The target is a bacterial P-II family nitrogen regulator.

Target sequence: MKLVQVIIAPEKLESVKEALAEAEVFRFTITEVQGTGHQRAQATVADEPVDIEMFRKIKLEIAVNDSFLQPTIDAVMKAAGDDAVGVGKVLVLRLDDVIRIRTGEHGSDAI

Starting nanobody, numbered sequentially rather than by an antibody scheme: QVQLQESGGGLVQPGGSLRLSCAASGFPVSSAAMSWVRQAPGEGREWVSTIMRKGGTTYYADSVEGRFTIARDNVKNTLYLLMDSLKSDDTAVYYCARFDPGGNGYSYAYWGQGTQVTVSS

Every structure and binding outcome here is computed, and none has been measured.

## Round 1: Position 106

Would Tyr106Phe be a step backward for this binder?

No, the prediction is more like standing still. This CDR3 residue rests against the target's Asn65 with or without its hydroxyl, which suggests that the hydroxyl adds little. The starting design remains the parent, the best design so far and the one that receives the next substitution.

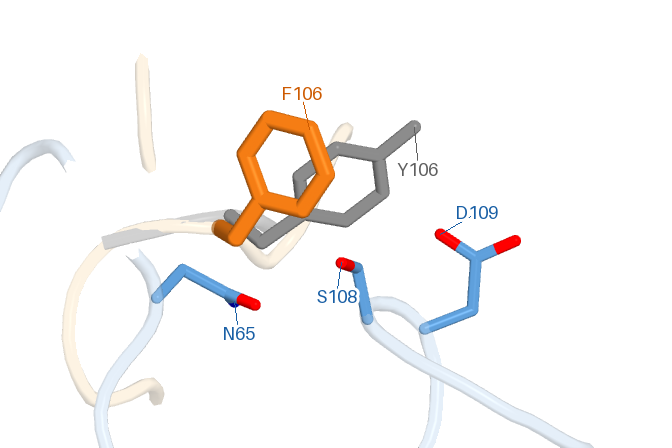
Tyr106Phe with the old side chain in gray, the new one in orange, and target Asn65, Ser108 and Asp109 in blue. In every panel, a dashed line is a polar contact in that particular model; the description keeps to bonds found in a majority of the models.

## Round 2: Position 101

Does Pro101Arg render the binder less effective at binding the target?

No, it is predicted to be more effective. Proline at this CDR3 position only grazes the target's Phe26, whereas arginine packs against it. The longer side chain probably helps by reaching a surface that the compact proline ring cannot cover. Arg101 is carried forward.

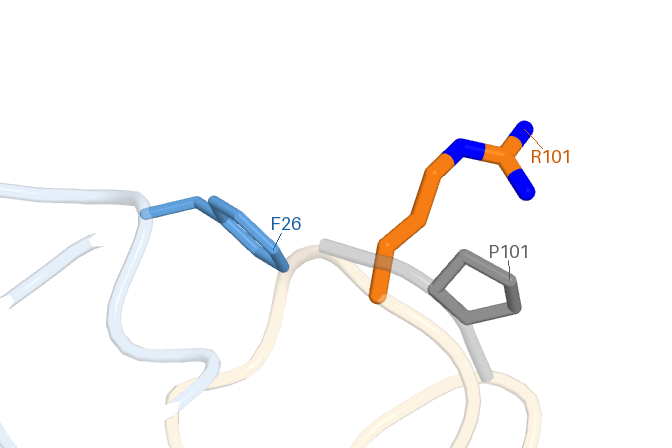
Pro101Arg beside target Phe26.

## Round 3: Position 52

Is the Met52Val variant better, worse, or the same as the parent for binding?

Worse, by prediction. Met52 in CDR2 lies against the target's Ala23, Phe68 and Pro71, a nonpolar patch suited to a long, flexible side chain. Short, branched valine may be unable to span it, though the variant has no reliable bound structure to check. Methionine stays.

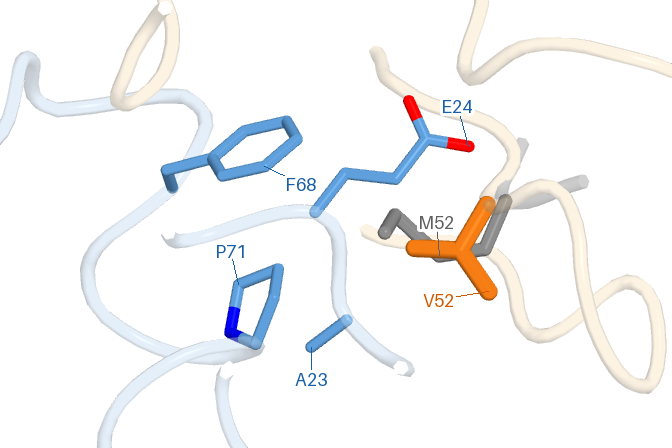
Met52Val with target Ala23, Glu24, Phe68 and Pro71.

## Round 4: Positions 59 and 99

Would Tyr59Arg + Phe99Val set this binder back?

Yes, predicted binding worsens greatly. In the parent, Tyr59 in CDR2 lies along the target's helical Gln70, Pro71 and Asp74 and hydrogen-bonds to Asp74, while Phe99 in CDR3 meets target Phe68. The variant cannot be placed on the target with confidence. Losing both rings plausibly removes important packing, but neither substitution can be singled out, and both are dropped.

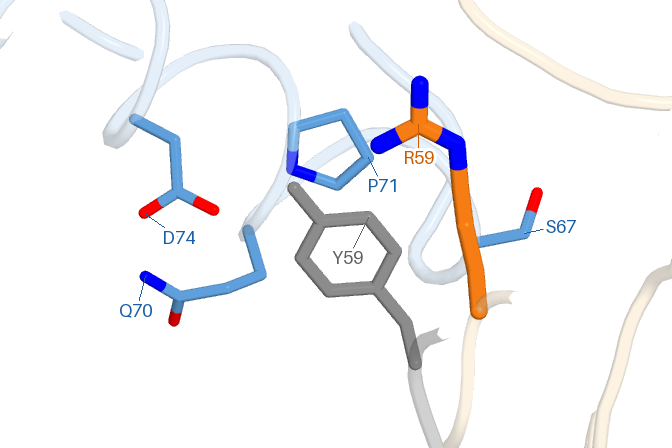
Tyr59Arg with target Ser67, Gln70, Pro71 and Asp74.

## Round 5: Position 99

Does Phe99Leu make the binder less effective?

Yes, it is predicted to be far less effective. Phe99 packs against the target's Phe68, and with leucine there no trustworthy binding arrangement emerges. Since leucine is also hydrophobic, the likely lesson is that this site needs the flat shape of a ring. The parent is unchanged.

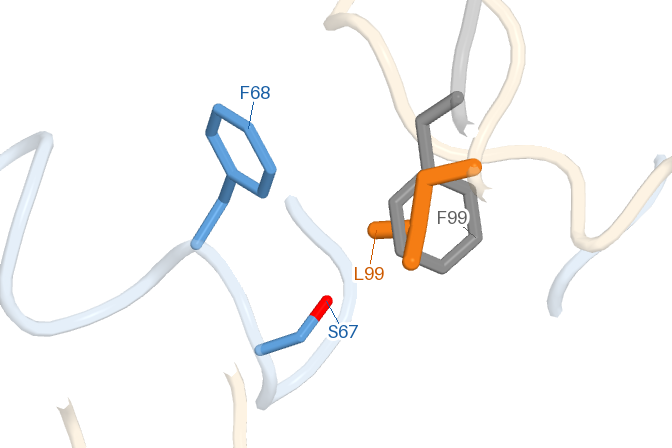
Phe99Leu beside target Ser67 and Phe68.

## Round 6: Positions 50 and 99

Is Thr50Val + Phe99His better, worse, or the same as the parent?

Better, as modelled. Val50 in CDR2 settles against the target's Ser67, which threonine only brushes, and His99 keeps a flat ring on target Phe68. Elsewhere, the binder's Met52, Lys54 and Arg101 stop packing against target Ala23, Glu22 and Phe26, respectively.

The contacts therefore explain the gain only partly, and neither substitution can take sole credit. Still, tolerance of polar histidine fits the idea that shape matters most at position 99. Both are carried forward.

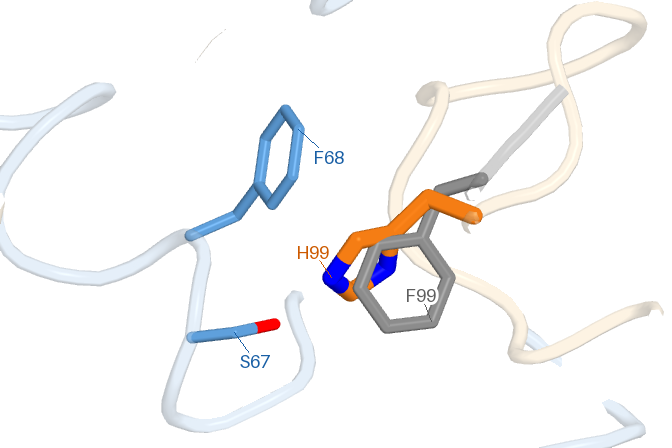
Phe99His beside target Ser67 and Phe68.

## Round 7: Position 107

Would Ser107Thr be a step backward?

No, predicted binding stays about level. Ser107 in CDR3 has no lasting contact with the target, and threonine only skims target Asp109. The binder's Gly105 gains a hydrogen bond from its backbone to target Asn65, and its Tyr106 now packs against target Asp109, but these additions bring no clear benefit. The parent keeps serine.

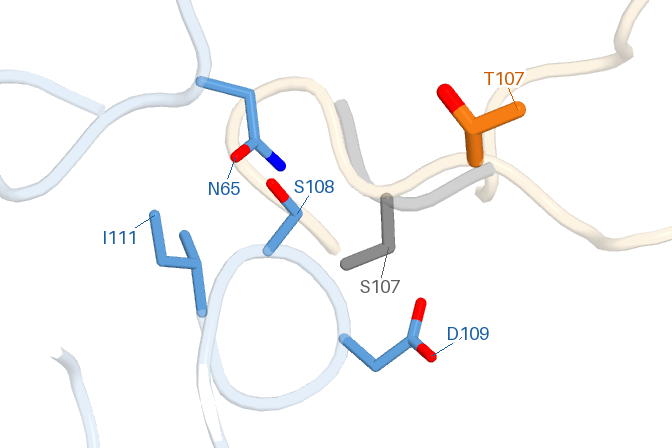
Ser107Thr with target Asn65, Ser108, Asp109 and Ile111.

## Round 8: Position 106

Does Tyr106Ser leave the binder less effective?

No, more effective, according to the prediction. In this parent Tyr106 only brushes the target's Asn65 and Ser67, and serine touches target Asn65 and Ile111 just as lightly. The binder's Lys54 also regains its packing against target Glu22. The local contacts do not explain the gain, although shedding a bulky, little-used ring may help CDR3 settle. Ser106 joins the parent.

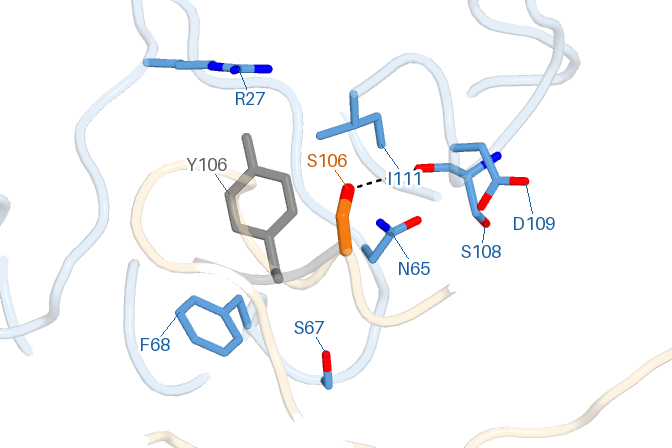
Tyr106Ser with target residues including Asn65, Ser67, Phe68 and Ile111.

## Round 9: Positions 104 and 105

Does Asn104His + Gly105Ser come out better, worse, or the same as the parent?

About the same in predicted binding. Asn104 in CDR3 packs against the target's Val25, Arg27 and Val64, hydrogen-bonds to the target backbone at Phe26, Arg27 and Ala63, and pairs backbone to backbone with Asn65. His104 engages only target Arg27, through packing and a hydrogen bond. Ser105, however, turns glycine's faint contacts into packing against target Glu24 and Phe68 and a hydrogen bond to the Glu24 backbone.

The binder shifts, and its Ser106 engages target Asn65 and Phe68 while its Gly102 loses a backbone hydrogen bond to target Arg27. Gains and losses seem to cancel, and neither substitution is kept.

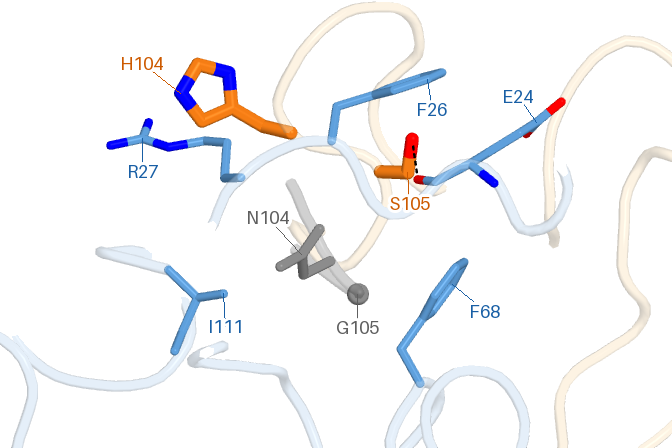
Asn104His + Gly105Ser, with the old binder overlaid on the new pose, near target Glu24, Phe26, Arg27 and Phe68.

## Round 10: Positions 54 and 106

Would Lys54Arg + Ser106Leu cost this binder ground?

Yes, computed binding worsens. Lys54 in CDR2 packs against the target's Glu22 and forms a salt bridge with it, whereas arginine hardly touches it despite having the same charge. Leu106 gains packing against target Ile111 and a hydrogen bond from its backbone to target Asn65. The lost salt bridge may outweigh these gains, though leucine could carry its own cost. Both are dropped.

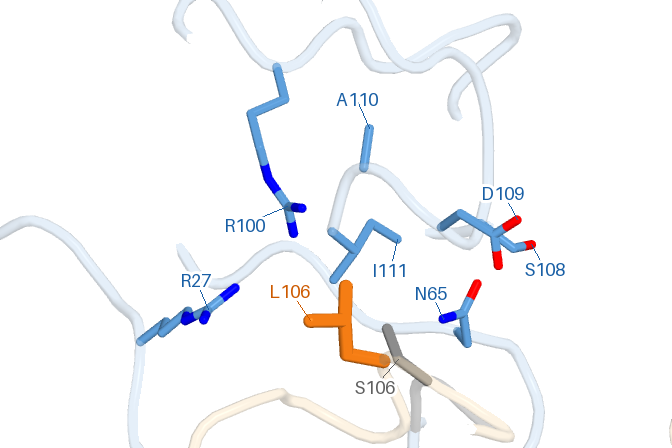
Ser106Leu with target residues including Arg27, Asn65 and Ile111.

## Round 11: Positions 101 and 106

Does Arg101Pro + Ser106Ile render the binder less effective?

Yes, less effective in the prediction. By now Arg101 packs against the target's Glu24 and forms a salt bridge with it, and proline makes no lasting contact. Ile106 adds packing against target Val64, Phe68 and Ile111, and its backbone bonds to Asn65.

Its neighbors lose their hold, however: binder Gly102 no longer bonds to target Arg27, and binder Asn104 gives up packing on target Val64 and backbone pairing with Asn65. The extra hydrophobic contact apparently cannot repay the combined losses, and the parent stands.

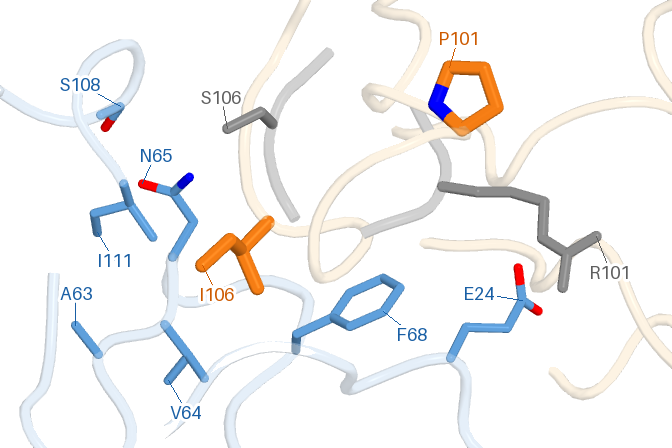
Arg101Pro + Ser106Ile with target Glu24, Val64, Asn65, Phe68 and Ile111.

## Round 12: Positions 50 and 104

Is the Val50Leu + Asn104Ser variant better, worse, or the same as the parent?

Better, by prediction. The longer Leu50 reaches the target's Phe68 in place of Ser67, a more natural partner for a nonpolar side chain. Ser104 gives up much of asparagine's network but pairs backbone to backbone with target Phe26, packs against target Arg27 and Ile111, and hydrogen-bonds to the Ile111 backbone.

Binder Met52 regains target Ala23, and binder Ser106 gains packing against target Val64 and a backbone hydrogen bond to Asn65. In exchange, binder Tyr59 stops packing against target Asp74, and binder Gly102 loses its bond to target Arg27. Either substitution, or both, could account for the gain, and the pair is carried forward.

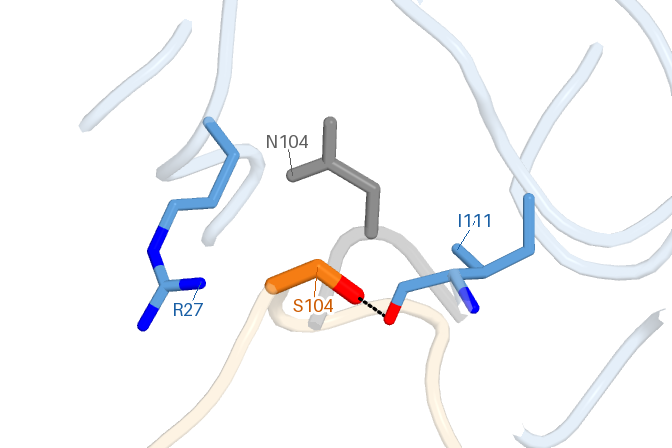
Asn104Ser, with the old binder overlaid on the new pose, beside target Arg27 and Ile111.

## Round 13: Positions 99 and 108

Would His99Asp + Tyr108Phe be a step backward?

Yes, modelled binding weakens. Asp99 still meets the target's Phe68 and adds a hydrogen bond to Ser67, but it has no ring. Tyr108 in CDR3 packs against target Asn65, whereas phenylalanine merely grazes target Asp109.

The binder shifts: its Arg101 loses both packing and salt bridge with target Glu24 and lands near the like-charged target Arg27, and its Ser104 loses backbone pairing with target Phe26. This disruption probably contributes, whichever substitution causes it. Neither is kept.

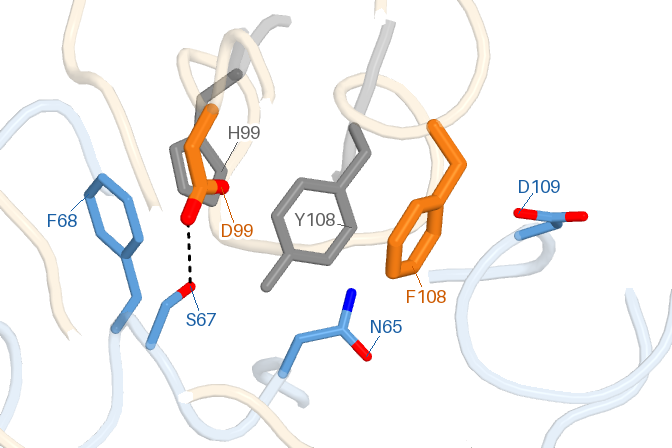
His99Asp + Tyr108Phe with target Asn65, Ser67, Phe68 and Asp109.

## Round 14: Positions 104 and 106

Does Ser104Ile + Ser106Leu make the binder less effective?

Yes, it is expected to be far less effective. The parent's serines hydrogen-bond to the target's Phe26, Ile111 and Asn65. Ile104 and Leu106 offer only packing, the former against target Arg27 and the latter against target Val25 and Phe68. Binder Lys54 and Arg101 also lose packing against target Glu22 and Glu24. Bulky nonpolar groups seem a poor match for this stretch of exposed target backbone, and both serines stay.

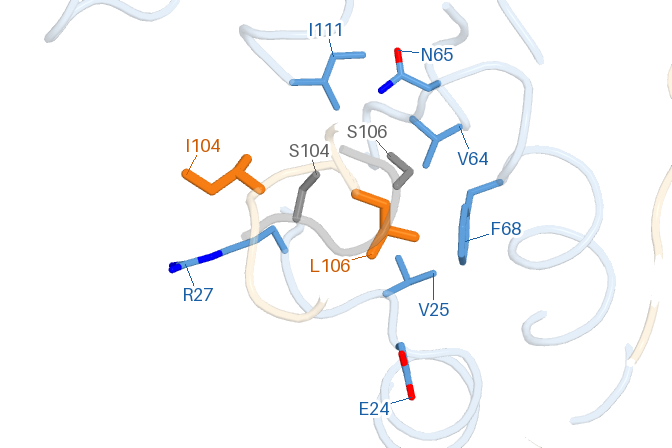
Ser104Ile + Ser106Leu with target Val25, Arg27, Asn65, Phe68 and Ile111.

## Round 15: Position 33

Is Ala33Val better, worse, or the same as the parent?

Worse, as computed. Either residue at this CDR1 position packs against the target's Phe68. With valine, though, binder Met52 loses that ring and binder Lys54 stops packing against target Glu22, while binder Leu50 and Tyr108 pick up contacts with target Ser67. The larger side chain may crowd a site that is already well filled. Alanine stays.

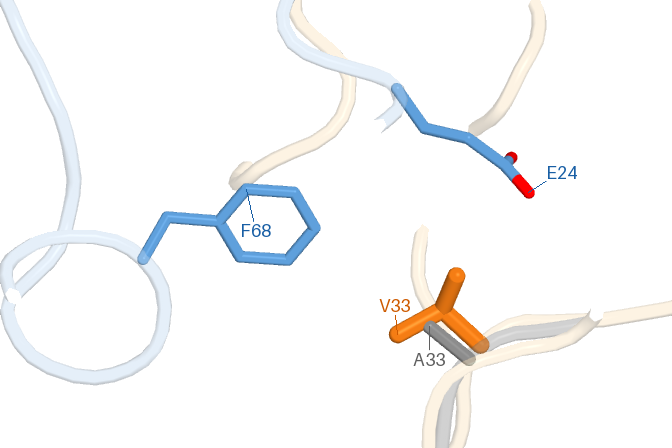
Ala33Val beside target Glu24 and Phe68.

## Round 16: Positions 35 and 106

Would Ser35Gly + Ser106Ile set the binder back?

Yes, predicted binding falls sharply. Ser35 in CDR1 only brushes the target's Ser67, and glycine loses even that. Ile106 forfeits serine's hydrogen bonds with target Asn65 and its packing against Val64, Asn65 and Phe68, leaving a faint touch on Ser67.

The binder shifts and finds new contacts with target Glu24, Arg27 and Asp74, but its Ala33 and Arg101 lose packing and its Ser104 loses backbone pairing. Removing Ser106 is a plausible cause, though glycine could also loosen the fold. Both substitutions are dropped.

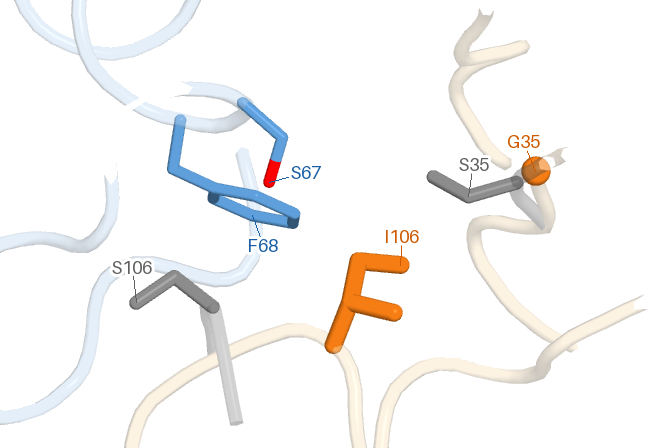
Ser35Gly + Ser106Ile, with the old binder overlaid on the new pose, near target Ser67 and Phe68.

## Round 17: Positions 101 and 106

Does Arg101Pro + Ser106Asp leave the binder less effective?

Yes, less effective as modelled. Proline scarcely reaches the target's Glu24 and cannot replace arginine's salt bridge. Asp106 still bonds to the backbone of target Asn65 and meets Phe68, but lacks serine's other contacts. Binder Ala33 and Arg53 lose packing and Ser104 loses backbone pairing, although Tyr59 again packs against target Asp74. Removing positive charge and adding negative charge probably suits this acidic surface poorly. The parent stands.

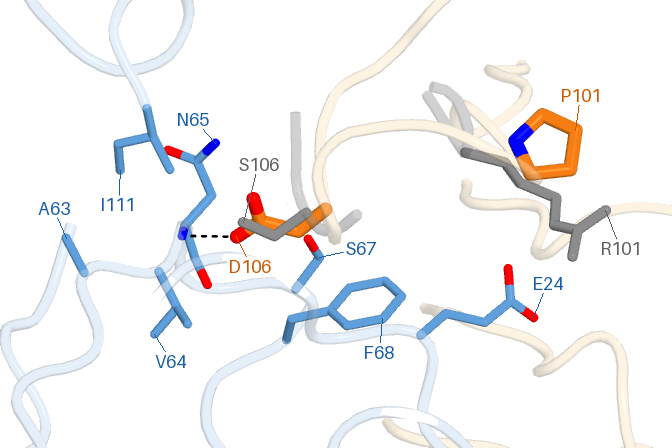
Arg101Pro + Ser106Asp with target Glu24, Val64, Asn65 and Phe68.

## Round 18: Positions 50 and 104

Is Leu50Thr + Ser104Pro better, worse, or the same as the parent?

Worse, in the prediction. Thr50 gives up leucine's contact with the target's Phe68 and only skims Ser67. Pro104 still packs against target Arg27 and Ile111, but it has neither a hydroxyl nor a backbone NH, and serine's hydrogen bonds disappear. Binder Met52 and Arg101 also lose some packing. New hydrogen bonds from binder Ser107 and Tyr108 to target Ile111 and Ser67 apparently do not compensate, and neither substitution is kept.

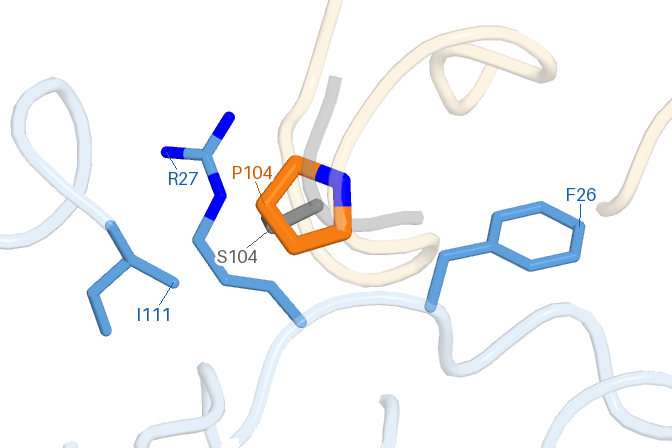
Ser104Pro with target Phe26, Arg27 and Ile111.

## The resulting design

The best design comes from round 12 and differs from the start by Thr50Leu + Phe99His + Pro101Arg + Asn104Ser + Tyr106Ser. It is predicted to bind far better than the starting nanobody, and its interface is modelled with confidence.

Final sequence: QVQLQESGGGLVQPGGSLRLSCAASGFPVSSAAMSWVRQAPGEGREWVSLIMRKGGTTYYADSVEGRFTIARDNVKNTLYLLMDSLKSDDTAVYYCARHDRGGSGSSYAYWGQGTQVTVSS

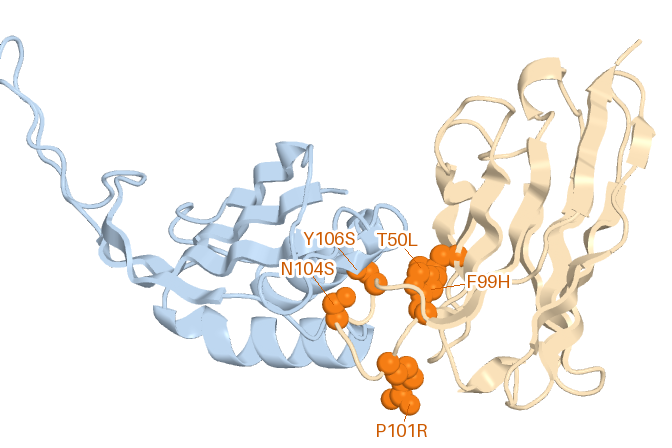
The whole final complex, with the target in pale blue, the binder in pale orange, and side chains that differ from the start as orange spheres.

## What does this target want from a binder?

The predictions favor a close fit around the target's Phe68, supplied by the binder's small Ala33, its longer nonpolar Leu50 and Met52, and a flat ring at position 99. Alongside, the binder's framework Trp47 rests on target Asp66 and Ser67, and its Tyr59 lies against target Gln70 and Pro71 while hydrogen-bonding to Asp74.

They also favor positive side chains facing the target's glutamates, with binder Lys54 at Glu22 and binder Arg53 and Arg101 at Glu24. At binder positions 104 and 106, the best combination is a pair of serines, small enough to approach the target's backbone and hydrogen-bond at Phe26, Ile111 and Asn65.

The predictions argue against removing the binder's ring at 99, shortening Met52 or enlarging Ala33. Variants with leucine or isoleucine at 106, isoleucine or proline at 104, or arginine at 54 also fare worse, although each of these is seen only with a second substitution. Added contacts often fail to help when existing salt bridges or backbone hydrogen bonds are lost along the way.